Designing a minibinder against a Bacillales 2'-5' RNA ligase family protein

This site posed a problem of mixed chemistry. Its strands offered backbone groups for hydrogen bonding, while nonpolar and aromatic side chains lay among acids and bases. A binder had to cover the oily surfaces without leaving polar groups stranded away from water. The target was a 2'-5' RNA ligase family protein from Bacillales, possibly a single domain of it, and the binder had 90 residues. No binding was measured here; every structure and effect was predicted.

Target sequence: MKYFIGIVPAEDYKIKVIEFQKKWKNHWITDVVEPHITLKAQGGLTADKEWLNKVEEVCHDFKPFQIQLDKPMFFGEEVLYLSANSEELYKLHRDMVREISPSKELVQSYFELDDFVPHMTLGKTSYGLTKQELRDKHRKN

Starting binder: PPLSAADRRALYDPFDPRDLVDLLGGRGSRATRRRLLRLARALKPETNLVRPRIASIRRVGSSSSDEEEDFDDPPSSSPNLAFIVIYIFV

Here is the predicted structure of the unmutated complex.
């Protein structure tokens, strides 16, 4: 049993993202997971859920804040995403990582803290988009 | 700049770590890339207000909601807010 923690956008925006995702023939991301921004990756989210109370405390102490979903971008040839801009999101991420206290190896392997890049995935080749539809060679930005 | 291995892993979908193995480019279509970016730009920039509260625990890939757990203030009471969800996957 594995866990990650995400932020789900407001319902009206979530619907707009889903309608965009459904325009791709044979792209079944909408059958797997709803639109979200990953806040905390799997590292340290152990099966015994002892981290759950820590996450609730971090959230309780954190004020409402804004995230701007903005530019479509590619990572490699595989992932189309929207950038997510918010200073508070970085702080919330750091607060959660601090409280969960995963090993440095887990932080590095899941690209957390200084390597954290908040984003909303729109499509991936593993969910039926062709590599041609997602293609972005590293020689171009 | 070119996408680093660290950046690619930061974008890694946490419920399927094998997704990165499909990095091979097809025959290049700058036109396909530009088309996808143009279509994605129809998703207008939008600011979401986040209430940093765990609204539920959800299972990835399930159409059944039997394993969802509600928290103190479920998101349905505030449908125009973004909220935190814990995702379960195998």
């Amino acid at each position: 049993m594995k866990y990650f923690i995400g932020i789900v956008p407001a319902e009206d925006y979530k619907i707009k993202v889903i309608e965009f995702q459904k325009k791709w023939k044979n792209h079944w991301i909408t059958d797997v997971v709803e639109p979200h921004i990953t806040l905390k990756a799997q590292g340290g989210l152990t099966a015994d859920k002892e981290w759950l109370n820590k996450v609730e405390e971090v959230c309780h102490d954190f004020k409402p804040f804004q995230i701007q979903l903005d530019k479509p971008m590619f990572f490699g040839e595989e992932v189309l995403y929207l950038s997510a801009n918010s200073e508070e999101l970085y702080k919330l991420h750091r607060d959660m990582v601090r409280e969960i206290s995963p090993s440095k190896e887990l932080v590095q392997s899941y690209f957390e803290l200084d390597d954290f890049v908040p984003h909303m995935t729109l499509g991936k080749t593993s969910y039926g988009l062709t590599k041609q539809e997602l293609r972005d060679k590293h020689r171009k930005n | 700049p070119p996408l680093s291995a660290a950046d690619r892993r930061a974008l890694y979908d946490p419920f399927d770590p094998r997704d990165l193995v499909d990095l091979l480019g097809g025959r290049g279509s700058r036109a396909t890339r530009r088309r996808l970016l143009r279509l994605a730009r129809a998703l207008k920039p939008e600011t979401n207000l986040v209430r940093p509260r765990i609204a539920s625990i959800r299972r990835v890939g399930s159409s059944s909601s039997d394993e969802e757990e509600d928290f103190d203030d479920p998101p349905s009471s505030s449908p125009n807010l973004a909220f935190i969800v814990i995702y379960i996957f195998v």

Each variant carried several replacements, all in the binder, and was compared with the reference, the best design up to that point.

1. With A5Y, L11H and D19F, predicted binding was unchanged. In the binder's first helix, Y5 settled against target F111, which alanine had only grazed, while position 11 still had no steady partner. In the second helix, F19 reached target W28. The binder shifted, however, and its F71 left target E56. The added aromatic contacts brought no net benefit, and the starting design remained the reference.

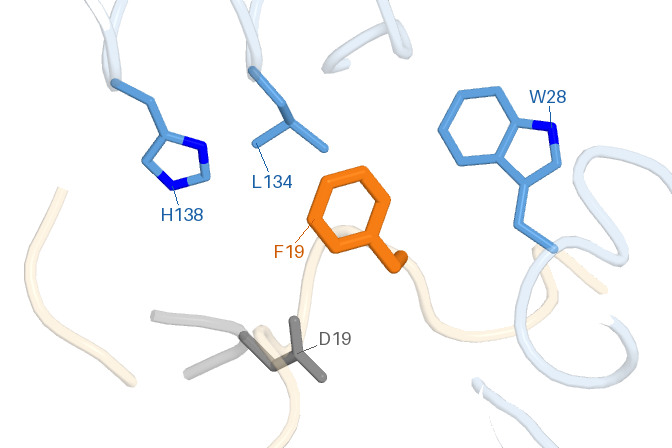
D19F near target W28, L134 and H138, with the old binder laid onto the new pose; the old side chain is gray, the new one orange and target residues blue. Here and below, any dashes link polar atoms that lie close in one sampled model; some don't hold up in repeat predictions, and the text doesn't count them.

2. The combination L36W, N80S and Y87D came out far behind in the prediction. Helical W36 kept target W24 but traded F74 for F20, and loop position 80 stayed peripheral. In the binder's last strand, Y87 had paired with the backbone of target F4, covered F4, G6, V33 and H36, and hydrogen-bonded to E34. Aspartate held none of these. A short acid in place of that broad ring was the likeliest cause, though it was not tested alone.

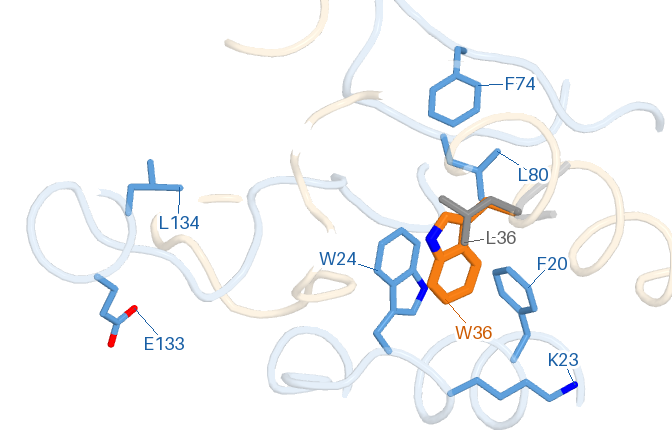
L36W among target residues including F20, W24 and F74.

3. A10L, S29T and I86W were computed to be strongly unfavorable, and the binder could not be placed with confidence. Its positions 10 and 29 had lacked steady partners, whereas strand residue I86 had rested against target W51. A bulky indole may not have fitted there, but no reliable new contacts were available to check this.

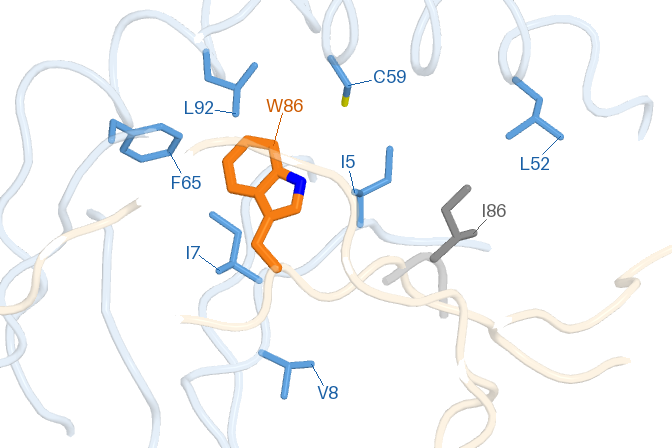
I86W laid onto the earlier design's pose, near target I5, I7 and L52.

4. F15L, L36H and N48E left predicted binding about the same. The binder's loop position 15 lost target V33, and H36 retained target W24 but not F74. In the first strand, E48 reproduced the asparagine's contacts, touching target P9 and hydrogen-bonding to the backbones of A10 and I67. Even a new charge seemed acceptable there.

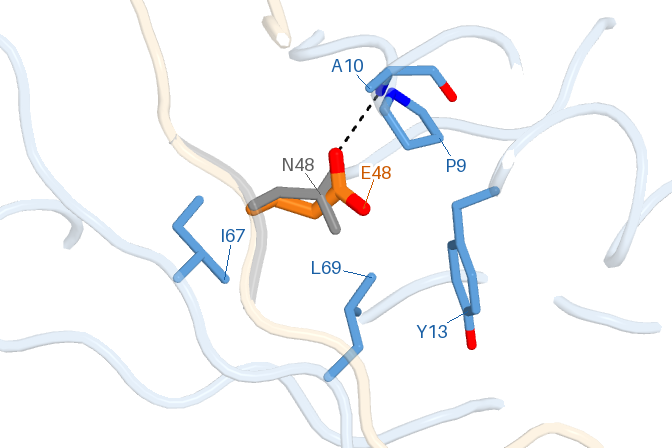
N48E beside target P9, A10 and I67.

5. Predicted binding was improved by L11R, L39R and F83Y. Binder position 11 still made no steady contact, and helical position 39 moved from target F20 to W24. Y83 kept its backbone bond to target V8 and now also leaned against that residue. As the binder resettled, its R18 reached target W28 and its L49 reached P64. Arginine suits partly exposed positions because its tip can stay in water, but no single replacement could be credited. This variant became the reference.

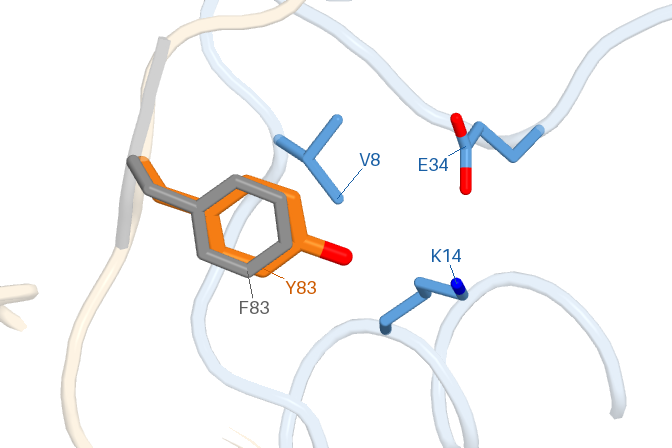
F83Y with target V8, K14 and E34.

6. Y12A, F15G and E46D made no clear difference to the prediction. Binder A12 kept target F111 but lost Y110, and G15 largely gave up target F4 and V33. The shorter D46 lost the salt bridge to target K16 while preserving backbone pairing with L69. New links, from binder R11 to target E78 and binder D13 to target H119, may have compensated. The reference stood.

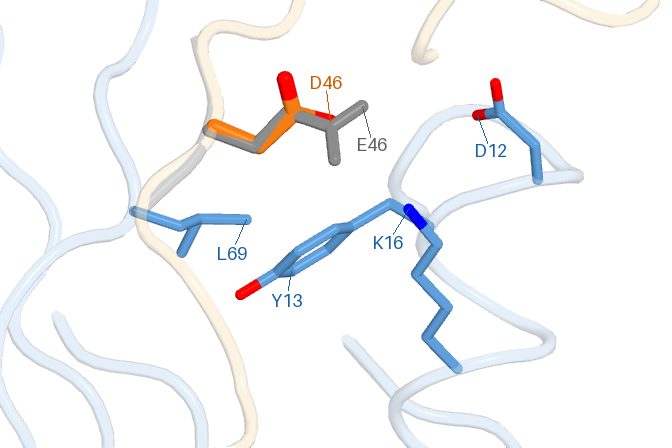
E46D near target D12, Y13, K16 and L69.

7. The variant with R8I, R53F and I86M fell far behind in the prediction. Binder position 8 remained unengaged, and position 53 still only brushed target C59. M86 kept target W51 and added I5, but the binder moved, losing contacts with target W28 and V17 and the salt bridge to K16. Flexible methionine may have braced the strand less well than branched isoleucine, although the local contacts did not explain so large a drop.

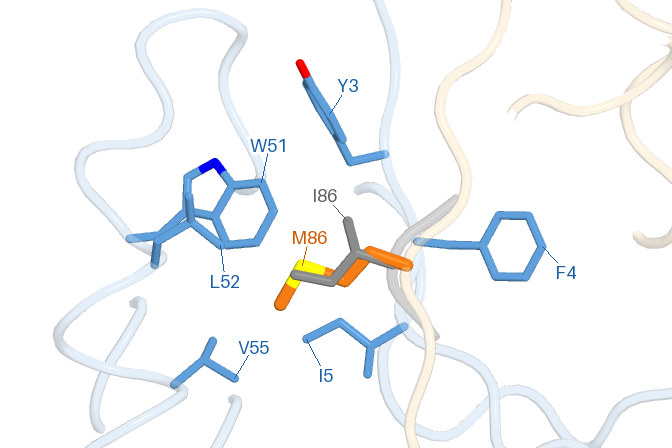
I86M with target I5, W51 and L52.

8. For P14Y, R18S and Y87R, predicted binding was sharply reduced. Binder loop position 14 stayed marginal, and S18 exchanged target W28 for I29 and T121. R87 lost all of the tyrosine's contacts, including its backbone pairing, and lay near the like charge of target K14. Both an acid and a base at this position had now accompanied large losses, suggesting a need for an uncharged ring.

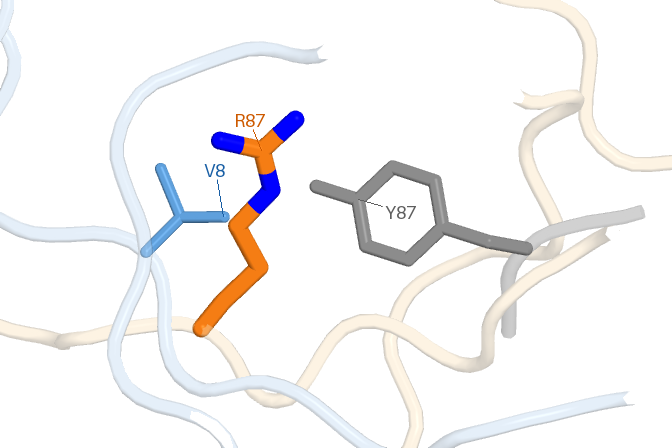
Y87R and target V8, with the old binder laid onto the new pose.

9. G28A, R33Q and L37I came out ahead in the prediction. Binder loop residue 28, previously without a steady partner, now met target F74 and formed a backbone bond with E77. In the following helix, Q33 kept target F74 but surrendered the salt bridge to E77, and I37 covered target P72, M73 and F74 as leucine had. Binder G26 also gained a backbone bond to target T125. A better-seated loop plausibly outweighed the lost ion pair, and this variant became the reference.

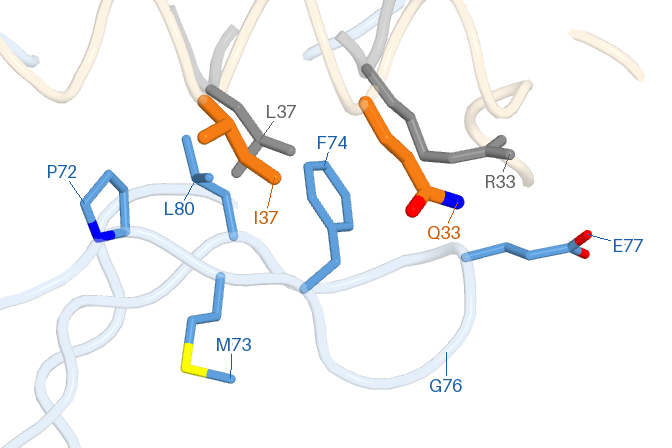
L37I and R33Q beside target P72, M73, F74 and E77.

10. N48S, Y83L and Y87F were computed to be neutral overall. Binder S48 lost target P9 and A10 but stayed paired with I67, and L83 stayed paired with target V8. F87 lacked the hydrogen bond to target E34, yet kept its backbone bond to F4, covered the same surface and added V8 and V33. The ring therefore appeared to matter more than its hydroxyl. None of these replacements was kept.

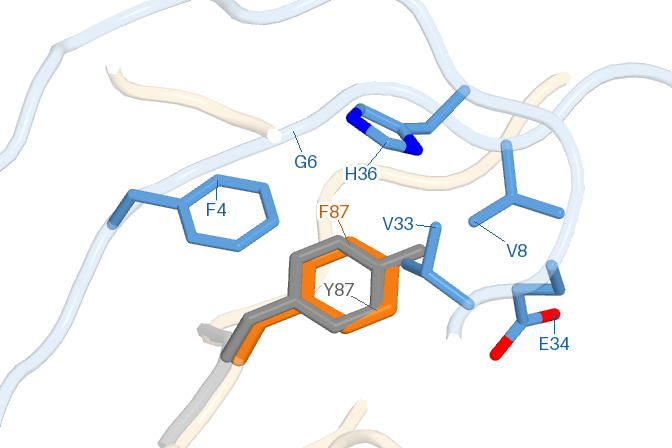
Y87F among target F4, G6, V8, V33, E34 and H36.

11. With T32V, P52K and I88V, predicted binding dropped steeply, and no dependable binding arrangement emerged. Binder T32 had been peripheral, and I88 had touched target M1 and Y3. Binder P52 had nestled against target F62, K63 and P64. Lysine there would loosen a rigid loop and bring positive charge toward target K63, a reasonable but unproven explanation.

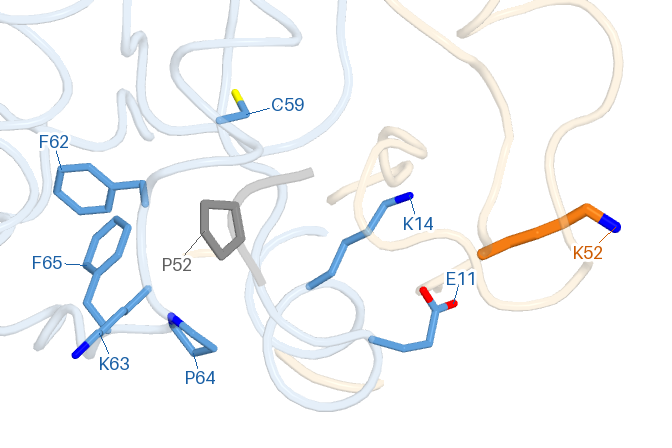
P52K laid onto the earlier design's pose, near target F62, K63 and P64.

12. Q33R, E46D and V50I were computed to be highly unfavorable. The binder was displaced: R33 left target F74, and D46 lost target Y13, K16 and L69. Strand residue V50 had fitted against target I7, F65 and I67 while pairing with the F65 backbone, and isoleucine retained none of this. Since E46D had been tolerated in variant 6, suspicion fell more on the extra bulk at position 50.

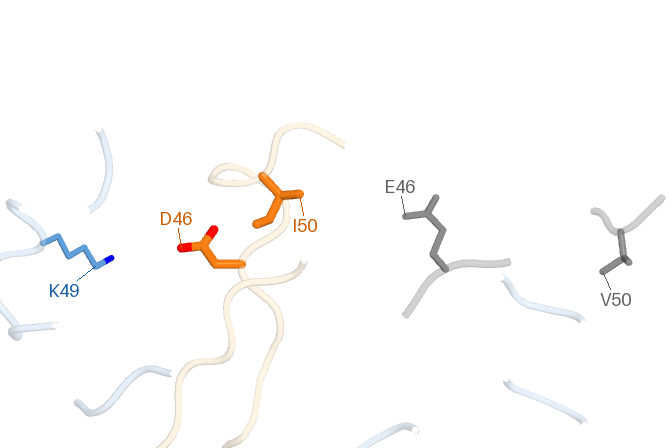
V50I and E46D with target K49, the old binder laid onto the new pose.

13. Predicted binding held level with Q33R, N48Q and I88V. Binder R33 restored the salt bridge to target E77, Q48 kept the asparagine's contacts and added target L69, and V88 still met target M1 and Y3. The reference stayed in place. Because Q33R and I88V were tolerated here, V50I and P52K looked more likely to have caused the two preceding losses.

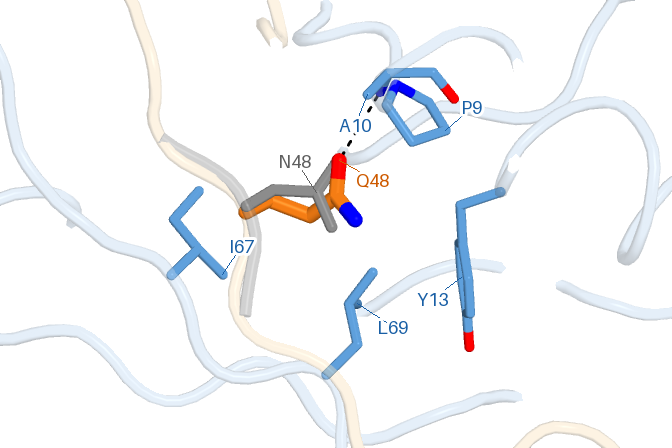
N48Q beside target P9, A10, I67 and L69.

14. R39K, A82I and I86M together came out behind in the prediction. Binder position 39 was marginal before and after. In the last strand, I82 lost the alanine's contact with target P9, while M86 left target W51 and only skimmed I5. The binder shifted and lost its salt bridge to target K16. Either strand replacement could have disturbed the fit, and methionine at 86 had now appeared in two losing variants.

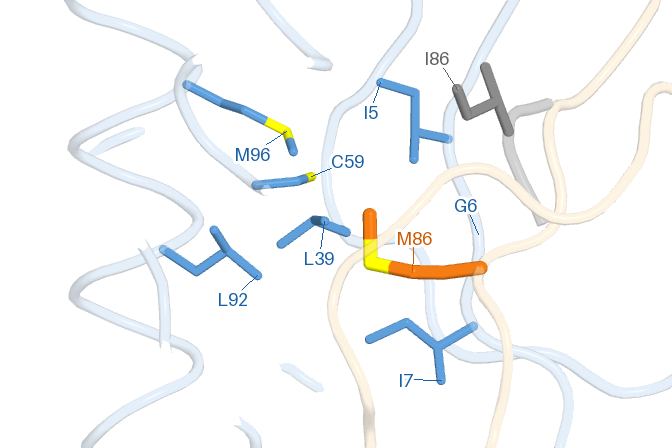
I86M near target I5, I7 and L39, with the old binder laid onto the new pose.

15. Predicted binding was reduced by T32H, I37F and I54L. Binder H32 gained target T125, but F37 held only P72 of the target's P72, M73 and F74, and L54 loosened from target V55 and E56. The backbone bonds from binder G26 and A28, acquired in variant 9, also disappeared. Larger helix side chains may have unseated the neighboring loop.

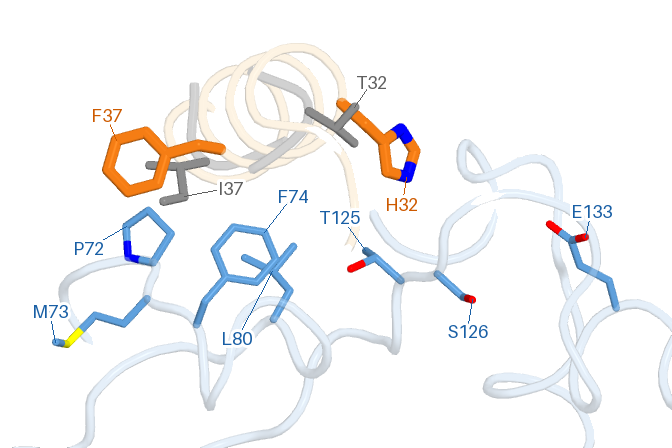
I37F and T32H near target P72, M73, F74 and T125.

16. T47Y, P52K and P79Q fared far worse in the prediction, leaving the binder's position uncertain. Binder T47 had touched target Q66, P79 had made a backbone bond with target E11, and P52 had lain against the target's F62 to P64 loop. Removing two prolines may have cost rigidity. Both variants containing P52K had ended this way, which strengthened the case for proline without isolating its effect.

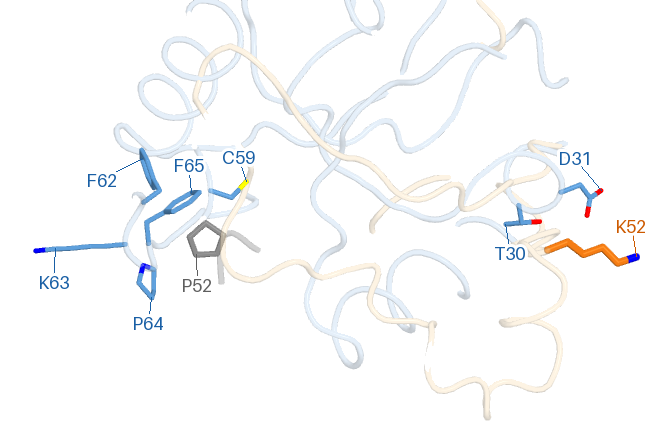
P52K laid onto the earlier design's pose, beside target F62, K63, P64 and F65.

17. L43S, V60I and L81F were computed to be unfavorable. Binder loop residue L43 had filled a largely nonpolar patch formed by target K16, V17, F20 and L122, whereas small, polar serine scarcely reached F20. Binder I60 kept target V33 and added F4, and F81 remained at the margin. The vacated patch probably cost more than the new contacts returned.

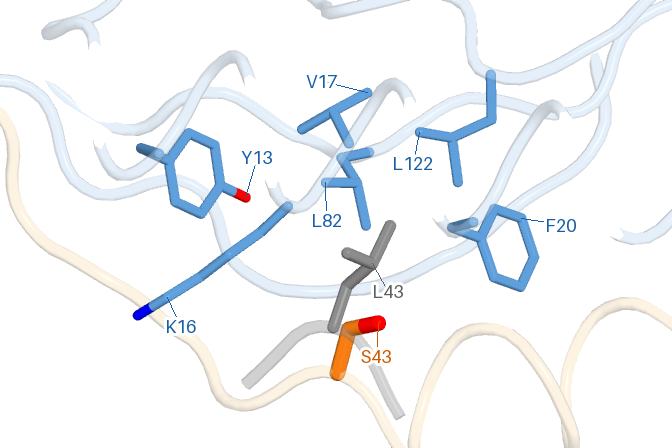
L43S with target K16, V17, F20 and L122.

The best design overall was variant 9, which carried L11R, G28A, R33Q, L37I, L39R and F83Y. It came out ahead of the starting design in the prediction, and its interface was modelled with confidence.

Final binder: PPLSAADRRARYDPFDPRDLVDLLGGRASRATQRRLIRRARALKPETNLVRPRIASIRRVGSSSSDEEEDFDDPPSSSPNLAYIVIYIFV

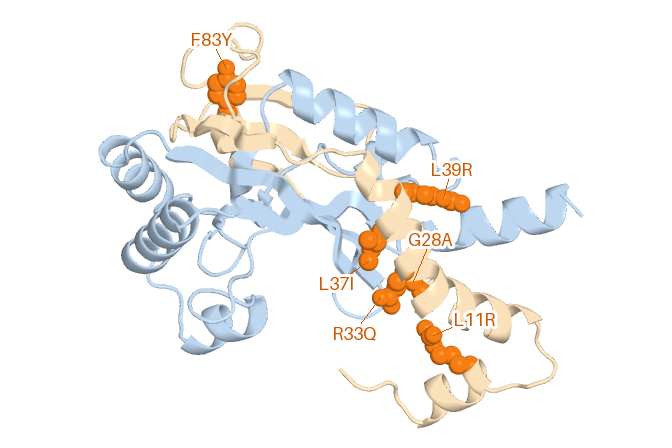
The final complex, with the target pale blue, the binder pale orange and side chains that differ from the start as orange spheres.

Although every replacement was tested in company, the predictions favored a consistent arrangement. Two binder strands carried the interface, positions 46 to 50 pairing with the target's F65 to L69 and positions 83 to 89 with its K2 to V8. Within and beside them, the preferred binder side chains were an aromatic ring at 87, isoleucine at 86, compact valine at 50, rigid proline at 52 and leucine at 43. Around target F74, the predictions favored alanine at binder position 28 and an aliphatic residue at 37, with the loop backbone bonded to the target.

Binder position 48 accepted several polar residues, and the salt bridges from positions 33 and 46 appeared dispensable. The predictions argued against charge at binder positions 87 and 52, added bulk at 37, 50 and 82, methionine or tryptophan at 86, and a small polar residue at 43. Above all, they favored side chains that fitted the nonpolar patches while leaving the backbone pairing intact.